The part of the target that this binder covers is a helical face from the second half of the chain. Greasy isoleucine, leucine and alanine side chains lie there among lysines, glutamates and a histidine, and the patch ends at a small glycine in a loop. A partner must therefore offer both oily surface and well-placed charge or polarity.

The target is a DUF3349 domain-containing protein from Pseudomonadota, and the binder is a nanobody, a single antibody domain that reaches its target mainly through three loops: CDR1, CDR2 and CDR3. Every structure and every verdict on binding below is computed; nothing has been tested in the laboratory. Residues are numbered sequentially along each chain as shown.

Target sequence: MSDSSAGHRLAAIALLQVFPSRQHVPWLTDRLDPELEKPFIGYQAAMALLQAVRSLPSADCELLKSEIARAHELASRNPHDPPRIAALEYALQELKVKCG

Starting binder sequence: EVQLVESGGGLVQAGDSLRLSCTASGRISDIAKEAWFRQAPGKEREFVSVIIEFIGLIDYADSVRGRFSISADSAKNTVYLQMNSLKPEDTAVYYCAVRERLLGWYSRTAEDYDHWGQGTQVTVSS

Co-folded model of the target and the binder:
């Protein structure tokens, strides 16, 4: 996974939205840091996390719980980004359904 | 309608510990945000700590990090705030707050919370 340019990171995120991968969940979560990513890329990463919650097996629930918690902590550094925050809140709701 | 009741406040000396409890009158989902805020005389209410039990999310204001610890017991509908190494600056009314809605903002802002307790006074003498 390349993090050298915004275009490369966005392409990687788009791929992970279609083909979620447990091994890349921590990298996606890192994209939620507003110090590292502008709102658009952060939002796309949150949508990829949501897709990971929807499609990864229940065996991955502990990873998903810890990474969604970390994503919320990172995103809270900028409370003025409603789409990113809303995507994470929806991911939490779907995580409860899958893993609760 | 959920009612929140704080307890455990009191007068202590600097360096002492206190444990606050907040008990809800009804069921609180383990994906709800459960938080503590405090308000010192003449100041605005400020964020202290938040927990979302289901995912293990815990956060603290910088001024209390390392000294305060939040925890929840959803079986008892209770959230706790363990306050260690208390300072005179911690003197305030402490409020328990809950956001039950599954969607929406999550933030350190008091406006994000739906339910509030009446508060419990903590006074730390020097």
């Amino acid at each position: 996974m390349s993090d050298s340019s915004a275009g490369h990171r966005l392409a990687a995120i788009a791929l992970l939205q279609v083909f979620p991968s447990r091994q890349h969940v921590p990298w996606l979560t890192d994209r939620l840091d507003p110090e590292l990513e502008k709102p658009f890329i952060g939002y796309q990463a949150a949508m990829a996390l949501l897709q990971a919650v929807r499609s990864l097996p229940s065996a991955d629930c502990e990873l998903l719980k810890s990474e969604i918690a970390r994503a919320h902590e990172l995103a809270s550094r900028n409370p003025h980004d409603p789409p990113r925050i809303a995507a994470l809140e929806y991911a939490l709701q779907e995580l409860k359904v899958k893993c609760g | 309608e959920v009612q929140l009741v704080e307890s455990g406040g009191g007068l202590v000396q600097a360096g002492d510990s206190l444990r606050l409890s907040c008990t809800a009158s009804g069921r609180i989902s383990d994906i709800a945000k459960e938080a503590w805020f405090r308000q010192a005389p003449g100041k605005e209410r400020e964020f202290v700590s938040v927990i979302i039990e289901f995912i293990g999310l815990i956060d603290y204001a910088d001024s209390v990090r390392g000294r305060f610890s939040i925890s929840a017991d959803s079986a008892k509908n209770t959230v706790y705030l363990q306050m260690n190494s208390l300072k005179p600056e911690d003197t305030a009314v402490y409020y328990c707050a809950v956001r039950e809605r599954l969607l929406g903002w999550y933030s350190r802002t008091a406006e994000d919370y739906d339910h509030w307790g009446q508060g419990t006074q903590v006074t730390v003498s020097s």

In the starting model, binder Asp30 and Ile31 (CDR1) meet target Lys96, the first through a salt bridge and the second through packing that also takes in Leu92. In CDR2, Phe54 lies against target Lys65, Leu95, Lys96, Cys99 and Gly100; Ile55 covers Lys65, Ile68, Ala69 and Leu92; Leu57 reaches Ala69, His72 and Glu73. From CDR3, Leu102 rests on target Gln93, Leu103 on Glu89 and Tyr90, Trp105 on Pro79 and Ile85, and Tyr106 on Ser76. This is the first parent sequence.

## Design 1: Asp30Phe and Leu57Arg

Asp30Phe in CDR1 and Leu57Arg in CDR2 are together predicted to impair binding severely, so the parent sequence stays. In the parent, Asp30 pairs with target Lys96, and Leu57 packs against Ala69, His72 and Glu73. With both mutations, the model no longer settles on a reliable placement, so no new contacts can be read. Phenylalanine has no charge to offer the lysine, which may contribute, but the two mutations cannot be separated.

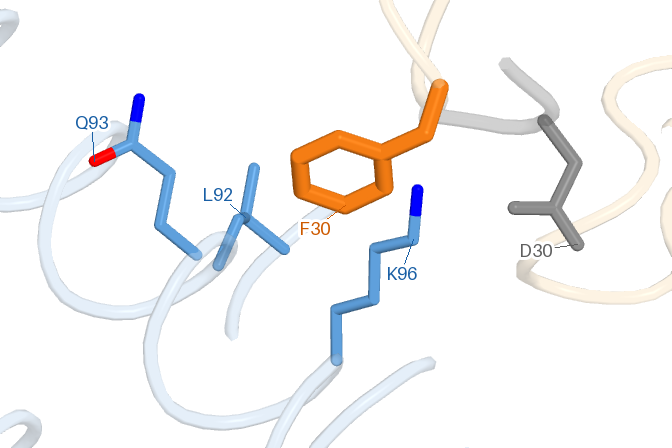
Asp30Phe near target Leu92, Gln93 and Lys96, with the old side chain in gray, the new one in orange and the target's residues in blue. These views use one predicted model apiece and draw its polar contacts as dashes; the discussion ignores those that don't recur across predictions.

## Design 2: Ile55Thr and Gly104Arg

Ile55Thr in CDR2 and Gly104Arg in CDR3 give a design that falls far behind in the prediction, and the parent sequence is kept. Ile55 had covered target Lys65, Ile68, Ala69 and Leu92, while Gly104 only grazed Ile85 and Glu89. The mutated pair has no dependable modelled pose. Threonine is more polar than isoleucine and probably suits this oily patch less well, though the arginine could equally be at fault.

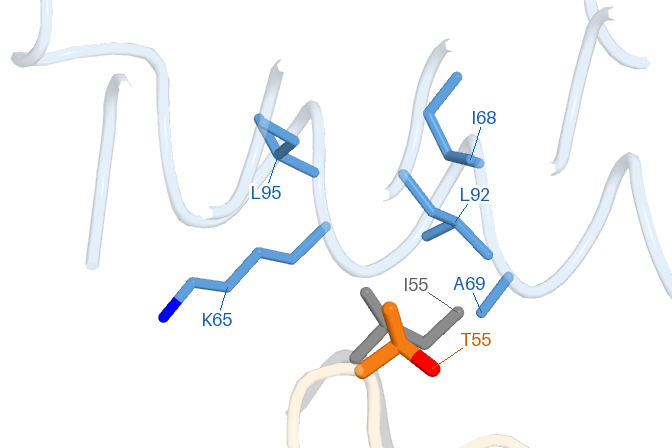
Ile55Thr beside target Lys65, Ile68, Ala69, Leu92 and Leu95.

## Design 3: Phe54Asn and Leu102His

Phe54Asn in CDR2 joins Leu102His in CDR3, and predicted affinity is much lower; the parent sequence does not change. Phe54 had spread over target Lys65, Leu95, Lys96, Cys99 and Gly100, and Leu102 had leaned on Gln93. Neither replacement can be placed with confidence. Asparagine is smaller and polar, so it likely fills the phenylalanine's site poorly, but the histidine's share is unknown.

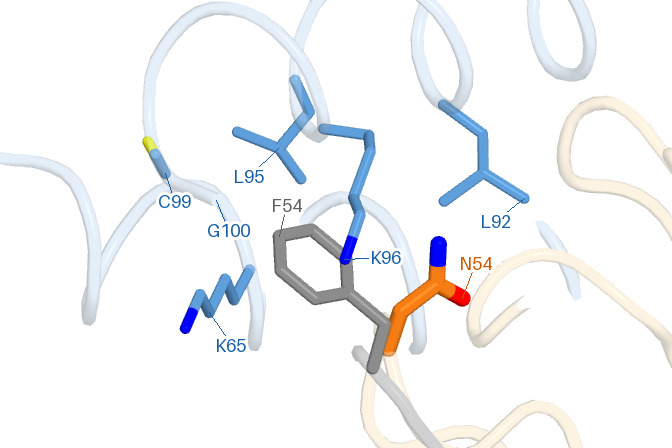
Phe54Asn, laid onto the earlier design's pose, near target Lys65, Leu92, Leu95, Lys96, Cys99 and Gly100.

## Design 4: Gly104Lys and Tyr106Phe

Gly104Lys and Tyr106Phe, both in CDR3, leave computed binding about level, and the parent sequence is retained. Lys104 makes no lasting contact with the target, where Gly104 had touched Ile85 and Glu89 lightly. Phe106 keeps the tyrosine's packing on Ser76 and adds Pro79 and Ile85, while binder Leu103 lets go of target Tyr90. Phenylalanine keeps the aromatic ring, which may be why the packing survives, and the gains and losses seem roughly to cancel.

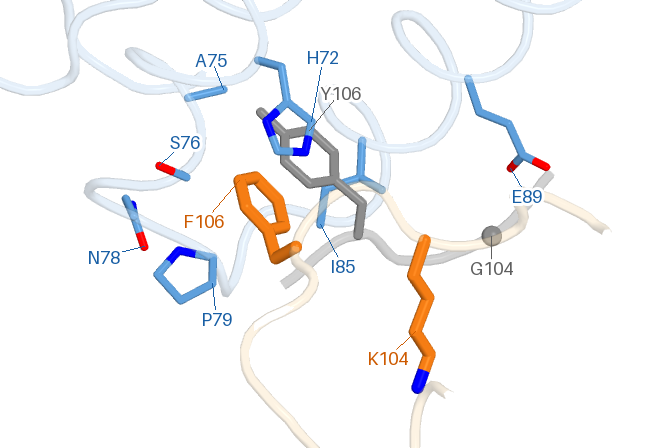
Tyr106Phe and Gly104Lys, with target His72, Ala75, Ser76, Asn78, Pro79, Ile85 and Glu89.

## Design 5: Leu102Gly and Asp114Gln

With Leu102Gly and Asp114Gln, again both in CDR3, the design is predicted to bind better and becomes the new parent sequence. The contacts do not explain why. Leu102 had packed on target Gln93, whereas Gly102 merely skims Glu89; residue 114 has no steady target contact before or after; and Tyr106 loses its packing on Ser76. The design comes out ahead with less visible contact, and the credit cannot be assigned to either mutation.

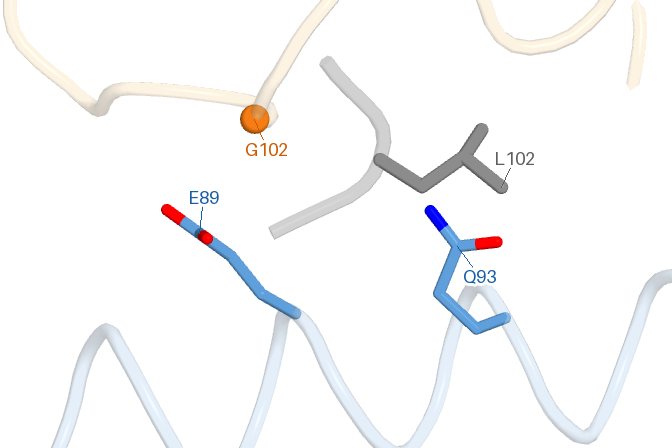
Leu102Gly beside target Glu89 and Gln93.

## Design 6: Ile31Leu and Leu57Ile

Ile31Leu in CDR1 and Leu57Ile in CDR2 look like gentle exchanges, yet together they are predicted to bind far worse, and the parent sequence holds. Ile31 had packed against target Leu92 and Lys96, and Leu57 against Ala69 and His72. Once both are changed, the computed interface is no longer well defined. All of these side chains are oily and alike in size, so the likelier problem is shape rather than polarity, at one site or both.

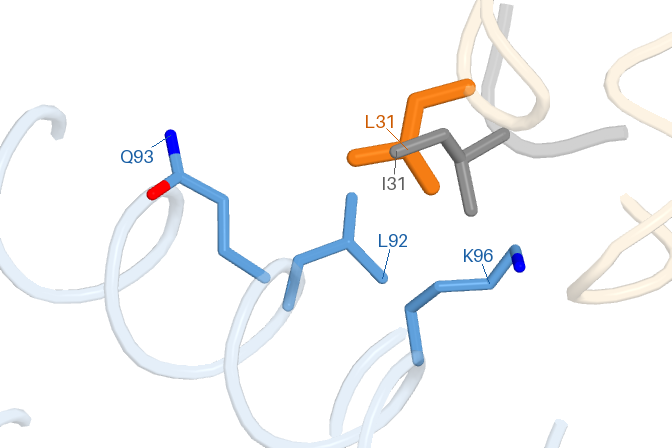
Ile31Leu near target Leu92, Gln93 and Lys96.

## Design 7: Gly102His and Leu103Ile

Gly102His and Leu103Ile, neighbors in CDR3, are predicted to impair binding, a plain loss but not a collapse. The parent sequence carries on with Gly102 and Leu103. His102 finds no steady partner, where Gly102 had lightly met target Glu89. Leu103 had rested on Glu89 and Leu92, but Ile103 only brushes Glu89. The weaker packing at 103 may account for part of the loss, with histidine's effect left open.

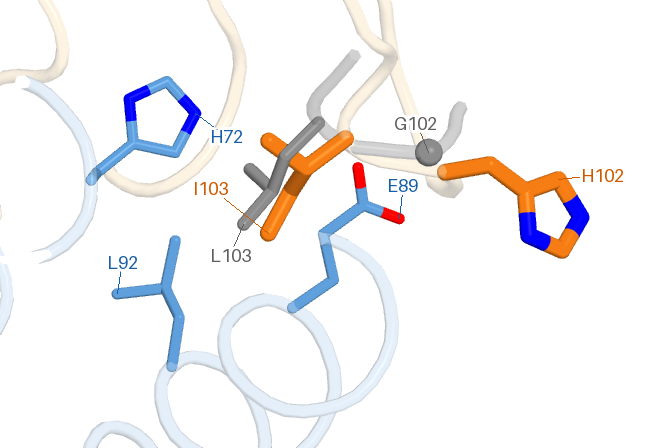
Leu103Ile and Gly102His, with target His72, Glu89 and Leu92.

## Design 8: Asp30Tyr and Phe54Pro

Asp30Tyr in CDR1 and Phe54Pro in CDR2 send computed binding sharply down, and the parent sequence remains. Asp30 had formed a salt bridge with target Lys96; Phe54 had lain over Lys65, Leu95, Lys96, Cys99 and Gly100. The prediction gives no trustworthy position for the mutated pair. Tyrosine lacks aspartate's negative charge and proline lacks an aromatic ring, so either site could be responsible.

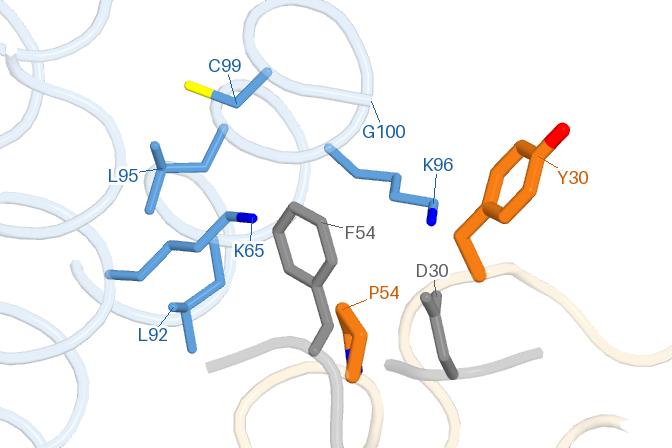
Phe54Pro and Asp30Tyr around target Lys65, Leu92, Leu95, Lys96, Cys99 and Gly100.

## Design 9: Phe54Leu and Gly104Asp

Phe54Leu in CDR2, combined with Gly104Asp in CDR3, is predicted to bind much worse; the parent sequence goes forward unaltered. Here the replacement at 54 is still oily. The phenylalanine had covered target Lys65, Leu95, Lys96, Cys99 and Gly100, and Gly104 had just reached His72 and Glu89. The new pose is too uncertain to interpret. Leucine is smaller than phenylalanine and may cover less, while Asp104 would bring negative charge close to Glu89.

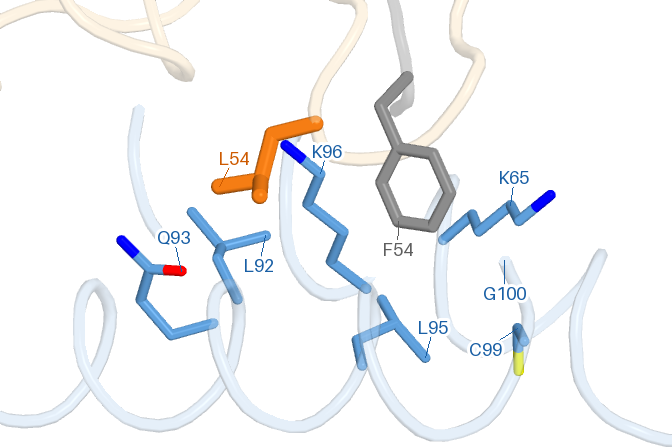
Phe54Leu near target Lys65, Leu92, Gln93, Leu95, Lys96, Cys99 and Gly100.

## Design 10: Phe54Ile and Trp105Lys

Phe54Ile in CDR2 and Trp105Lys in CDR3 put the design well behind in the prediction, so the parent sequence is unchanged. Phe54 had its usual packing on target Lys65, Leu95, Lys96, Cys99 and Gly100, and Trp105 sat against Ile85. No firm pose emerges for the double mutant. Isoleucine, like leucine, is oily but smaller than phenylalanine, which may matter; this design cannot say what Trp105 itself contributes.

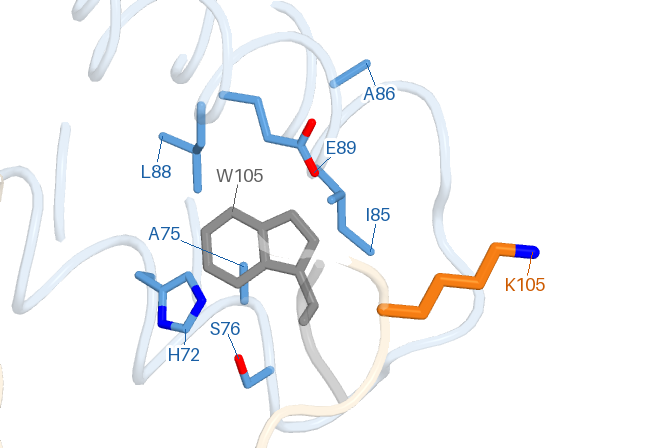
Trp105Lys, laid onto the earlier design's pose, near target His72, Ala75, Ser76, Ile85, Ala86, Leu88 and Glu89.

## Design 11: Ile55Leu and Gly104Gln

Ile55Leu in CDR2 and Gly104Gln in CDR3 are together predicted to impair binding heavily, and the parent sequence is not replaced. Ile55 had nestled against target Lys65, Ala69 and Leu92; Gly104 had made slight contact with His72 and Glu89. The model cannot place the altered loops reliably. Leucine matches isoleucine in size and oiliness, so if position 55 is to blame, side-chain shape is the likely reason.

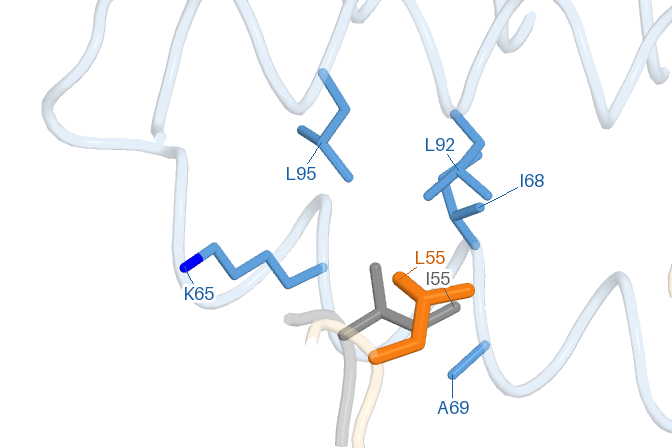
Ile55Leu with target Lys65, Ile68, Ala69, Leu92 and Leu95.

## Design 12: Phe54Trp and Ser107Phe

Phe54Trp in CDR2 and Ser107Phe in CDR3 both add aromatic bulk, and predicted affinity is far lower; the parent sequence stands. Phe54 had packed on target Lys65, Leu95, Lys96, Cys99 and Gly100, and Ser107 had touched only His72, lightly. No clear binding position survives. Tryptophan keeps an aromatic character but is larger, so the site may be limited in size, unless the new phenylalanine at 107 is the cause.

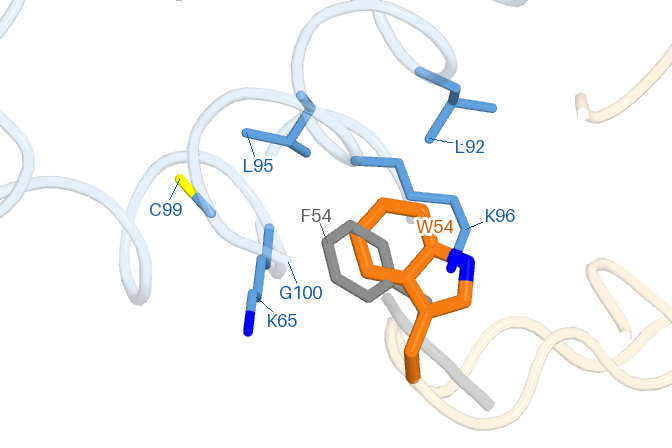
Phe54Trp beside target Lys65, Leu92, Leu95, Lys96, Cys99 and Gly100.

## Design 13: Arg101Val and Trp105Gly

Arg101Val and Trp105Gly, both in CDR3, are predicted to improve binding by a large margin, and the design becomes the parent sequence. Arg101 had no steady target contact, whereas Val101 packs on Gln93. Trp105 gives up its packing on Ile85, and Gly105 only grazes Ile85 and Glu89. Elsewhere, binder Ile31 gains packing on target Gln93, the Gly102 backbone hydrogen-bonds to Glu89, and Tyr106 hydrogen-bonds to Ser76. Removing the bulky tryptophan may let the loop sit closer, but the two mutations share the credit.

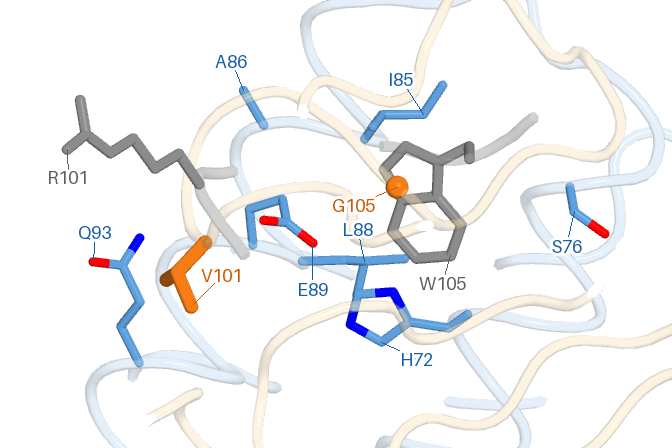
Trp105Gly and Arg101Val, with target His72, Ser76, Ile85, Ala86, Leu88, Glu89 and Gln93.

## Design 14: Val101Thr and Gly104Arg

Val101Thr and Gly104Arg, another CDR3 pair, make computed binding drop steeply, and the parent sequence keeps Val101 and Gly104. Thr101 loses the valine's packing on target Gln93, while Arg104 touches Ile85 and Glu89 as lightly as the glycine did. The hydrogen bonds from the Gly102 backbone to Glu89 and from Tyr106 to Ser76 also vanish. Threonine is close to valine in size but more polar, which may weaken its packing; the arginine's role is unresolved.

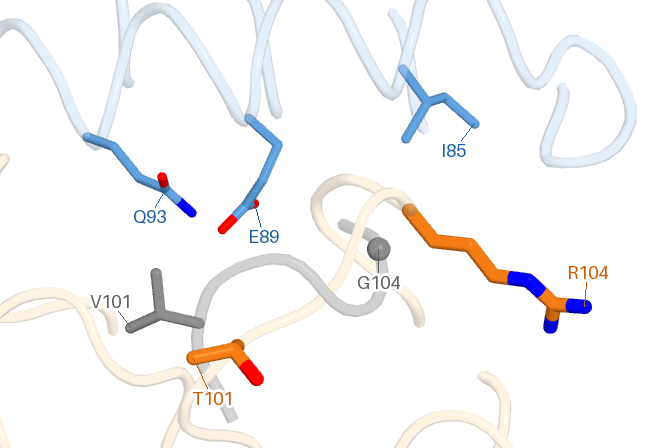
Gly104Arg and Val101Thr near target Ile85, Glu89 and Gln93.

## Design 15: Ile31Val and Leu57Gly

Ile31Val in CDR1 and Leu57Gly in CDR2 produce a design that is predicted to bind far worse, leaving the parent sequence in place. Val31 still packs on target Leu92 and Lys96 but drops Gln93. Gly57 barely reaches Ala69, where Leu57 had packed on both Ala69 and His72. Tyr106 leaves Ser76, packing on Pro79 and hydrogen-bonding to the backbones of Pro79 and Asp81, and the Gly102 backbone loses its bond to Glu89. Both replacements are smaller, so lost packing is a plausible cause.

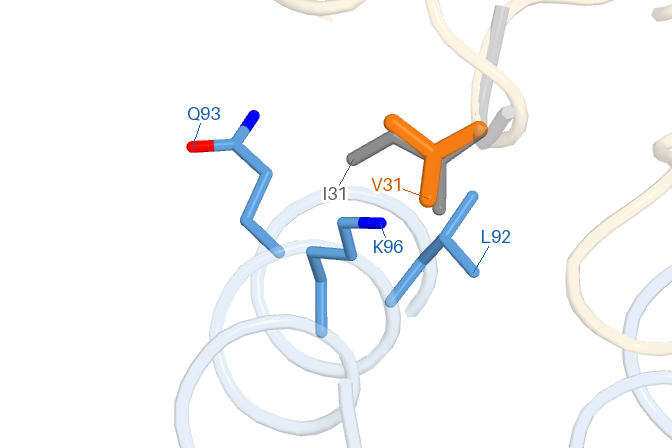
Ile31Val with target Leu92, Gln93 and Lys96.

## Design 16: Gly102Gln and Gly104Tyr

Gly102Gln and Gly104Tyr fill two glycine positions in CDR3, and the design lands far behind in the prediction; the parent sequence is kept. Tyr104 does gain packing, on target Ala86, Glu89 and Tyr90. Gln102, however, has no steady contact, and the backbone hydrogen bond to Glu89 is gone. Tyr106 trades Ser76 for Pro79, Ile85 and the backbone of Asp81. The added bulk may displace the loop, so new contacts do not guarantee better predicted binding.

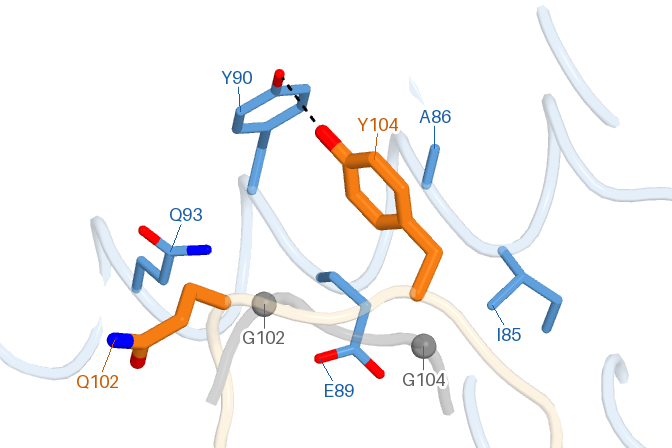
Gly104Tyr and Gly102Gln around target Ile85, Ala86, Glu89, Tyr90 and Gln93.

## The design that leads

The best predicted design is the one made by Arg101Val and Trp105Gly on top of Leu102Gly and Asp114Gln. It is predicted to bind far better than the starting sequence, with a confident modelled interface.

Final binder sequence: EVQLVESGGGLVQAGDSLRLSCTASGRISDIAKEAWFRQAPGKEREFVSVIIEFIGLIDYADSVRGRFSISADSAKNTVYLQMNSLKPEDTAVYYCAVREVGLGGYSRTAEDYQHWGQGTQVTVSS

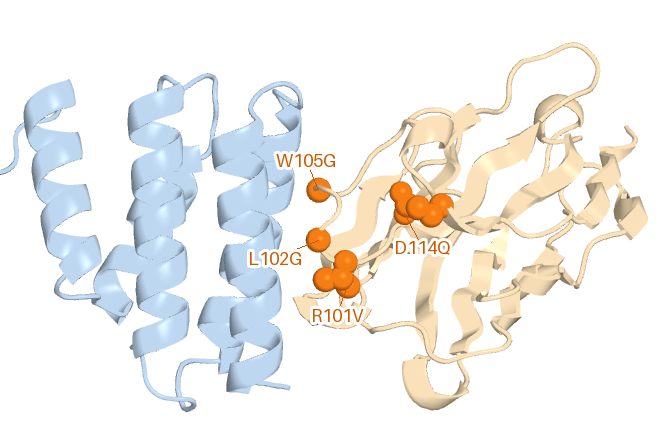
The whole final complex, with the target in pale blue, the binder in pale orange, and the side chains that differ from the start as orange spheres.

## What this target wants from a binder

The predictions favor an oily CDR2 over the target's helical face. Phe54 is the clearest case: asparagine, proline, leucine, isoleucine and tryptophan all appear in much worse designs, which hints that both size and aromatic character matter. Each came with a second mutation, so the case is strong but not closed. Ile55 and Leu57 also look worth keeping, since even close oily relatives accompany large predicted losses.

In CDR1, the predictions favor a negative charge at 30 to meet target Lys96, and isoleucine at 31 against Leu92, Gln93 and Lys96. Lys33 adds a salt bridge to target Glu89 in the final model, though no design tests it.

In CDR3, the predictions favor a slim loop: a small oily valine at 101 beside Gln93, and glycine at 102 and 105. Glycine at 104 is the safer choice, although lysine was tolerated there in one early pairing. Tyr106 hydrogen-bonds to Ser76 in the final model, but phenylalanine held level in that same pairing, so its hydroxyl is not shown to be essential.

What to avoid, on this evidence, is polar or undersized replacement of the CDR2 side chains, loss of the charge at 30, and bulk added to CDR3 merely to gain contact. Because the mutations always came in pairs, single changes would be the natural next test.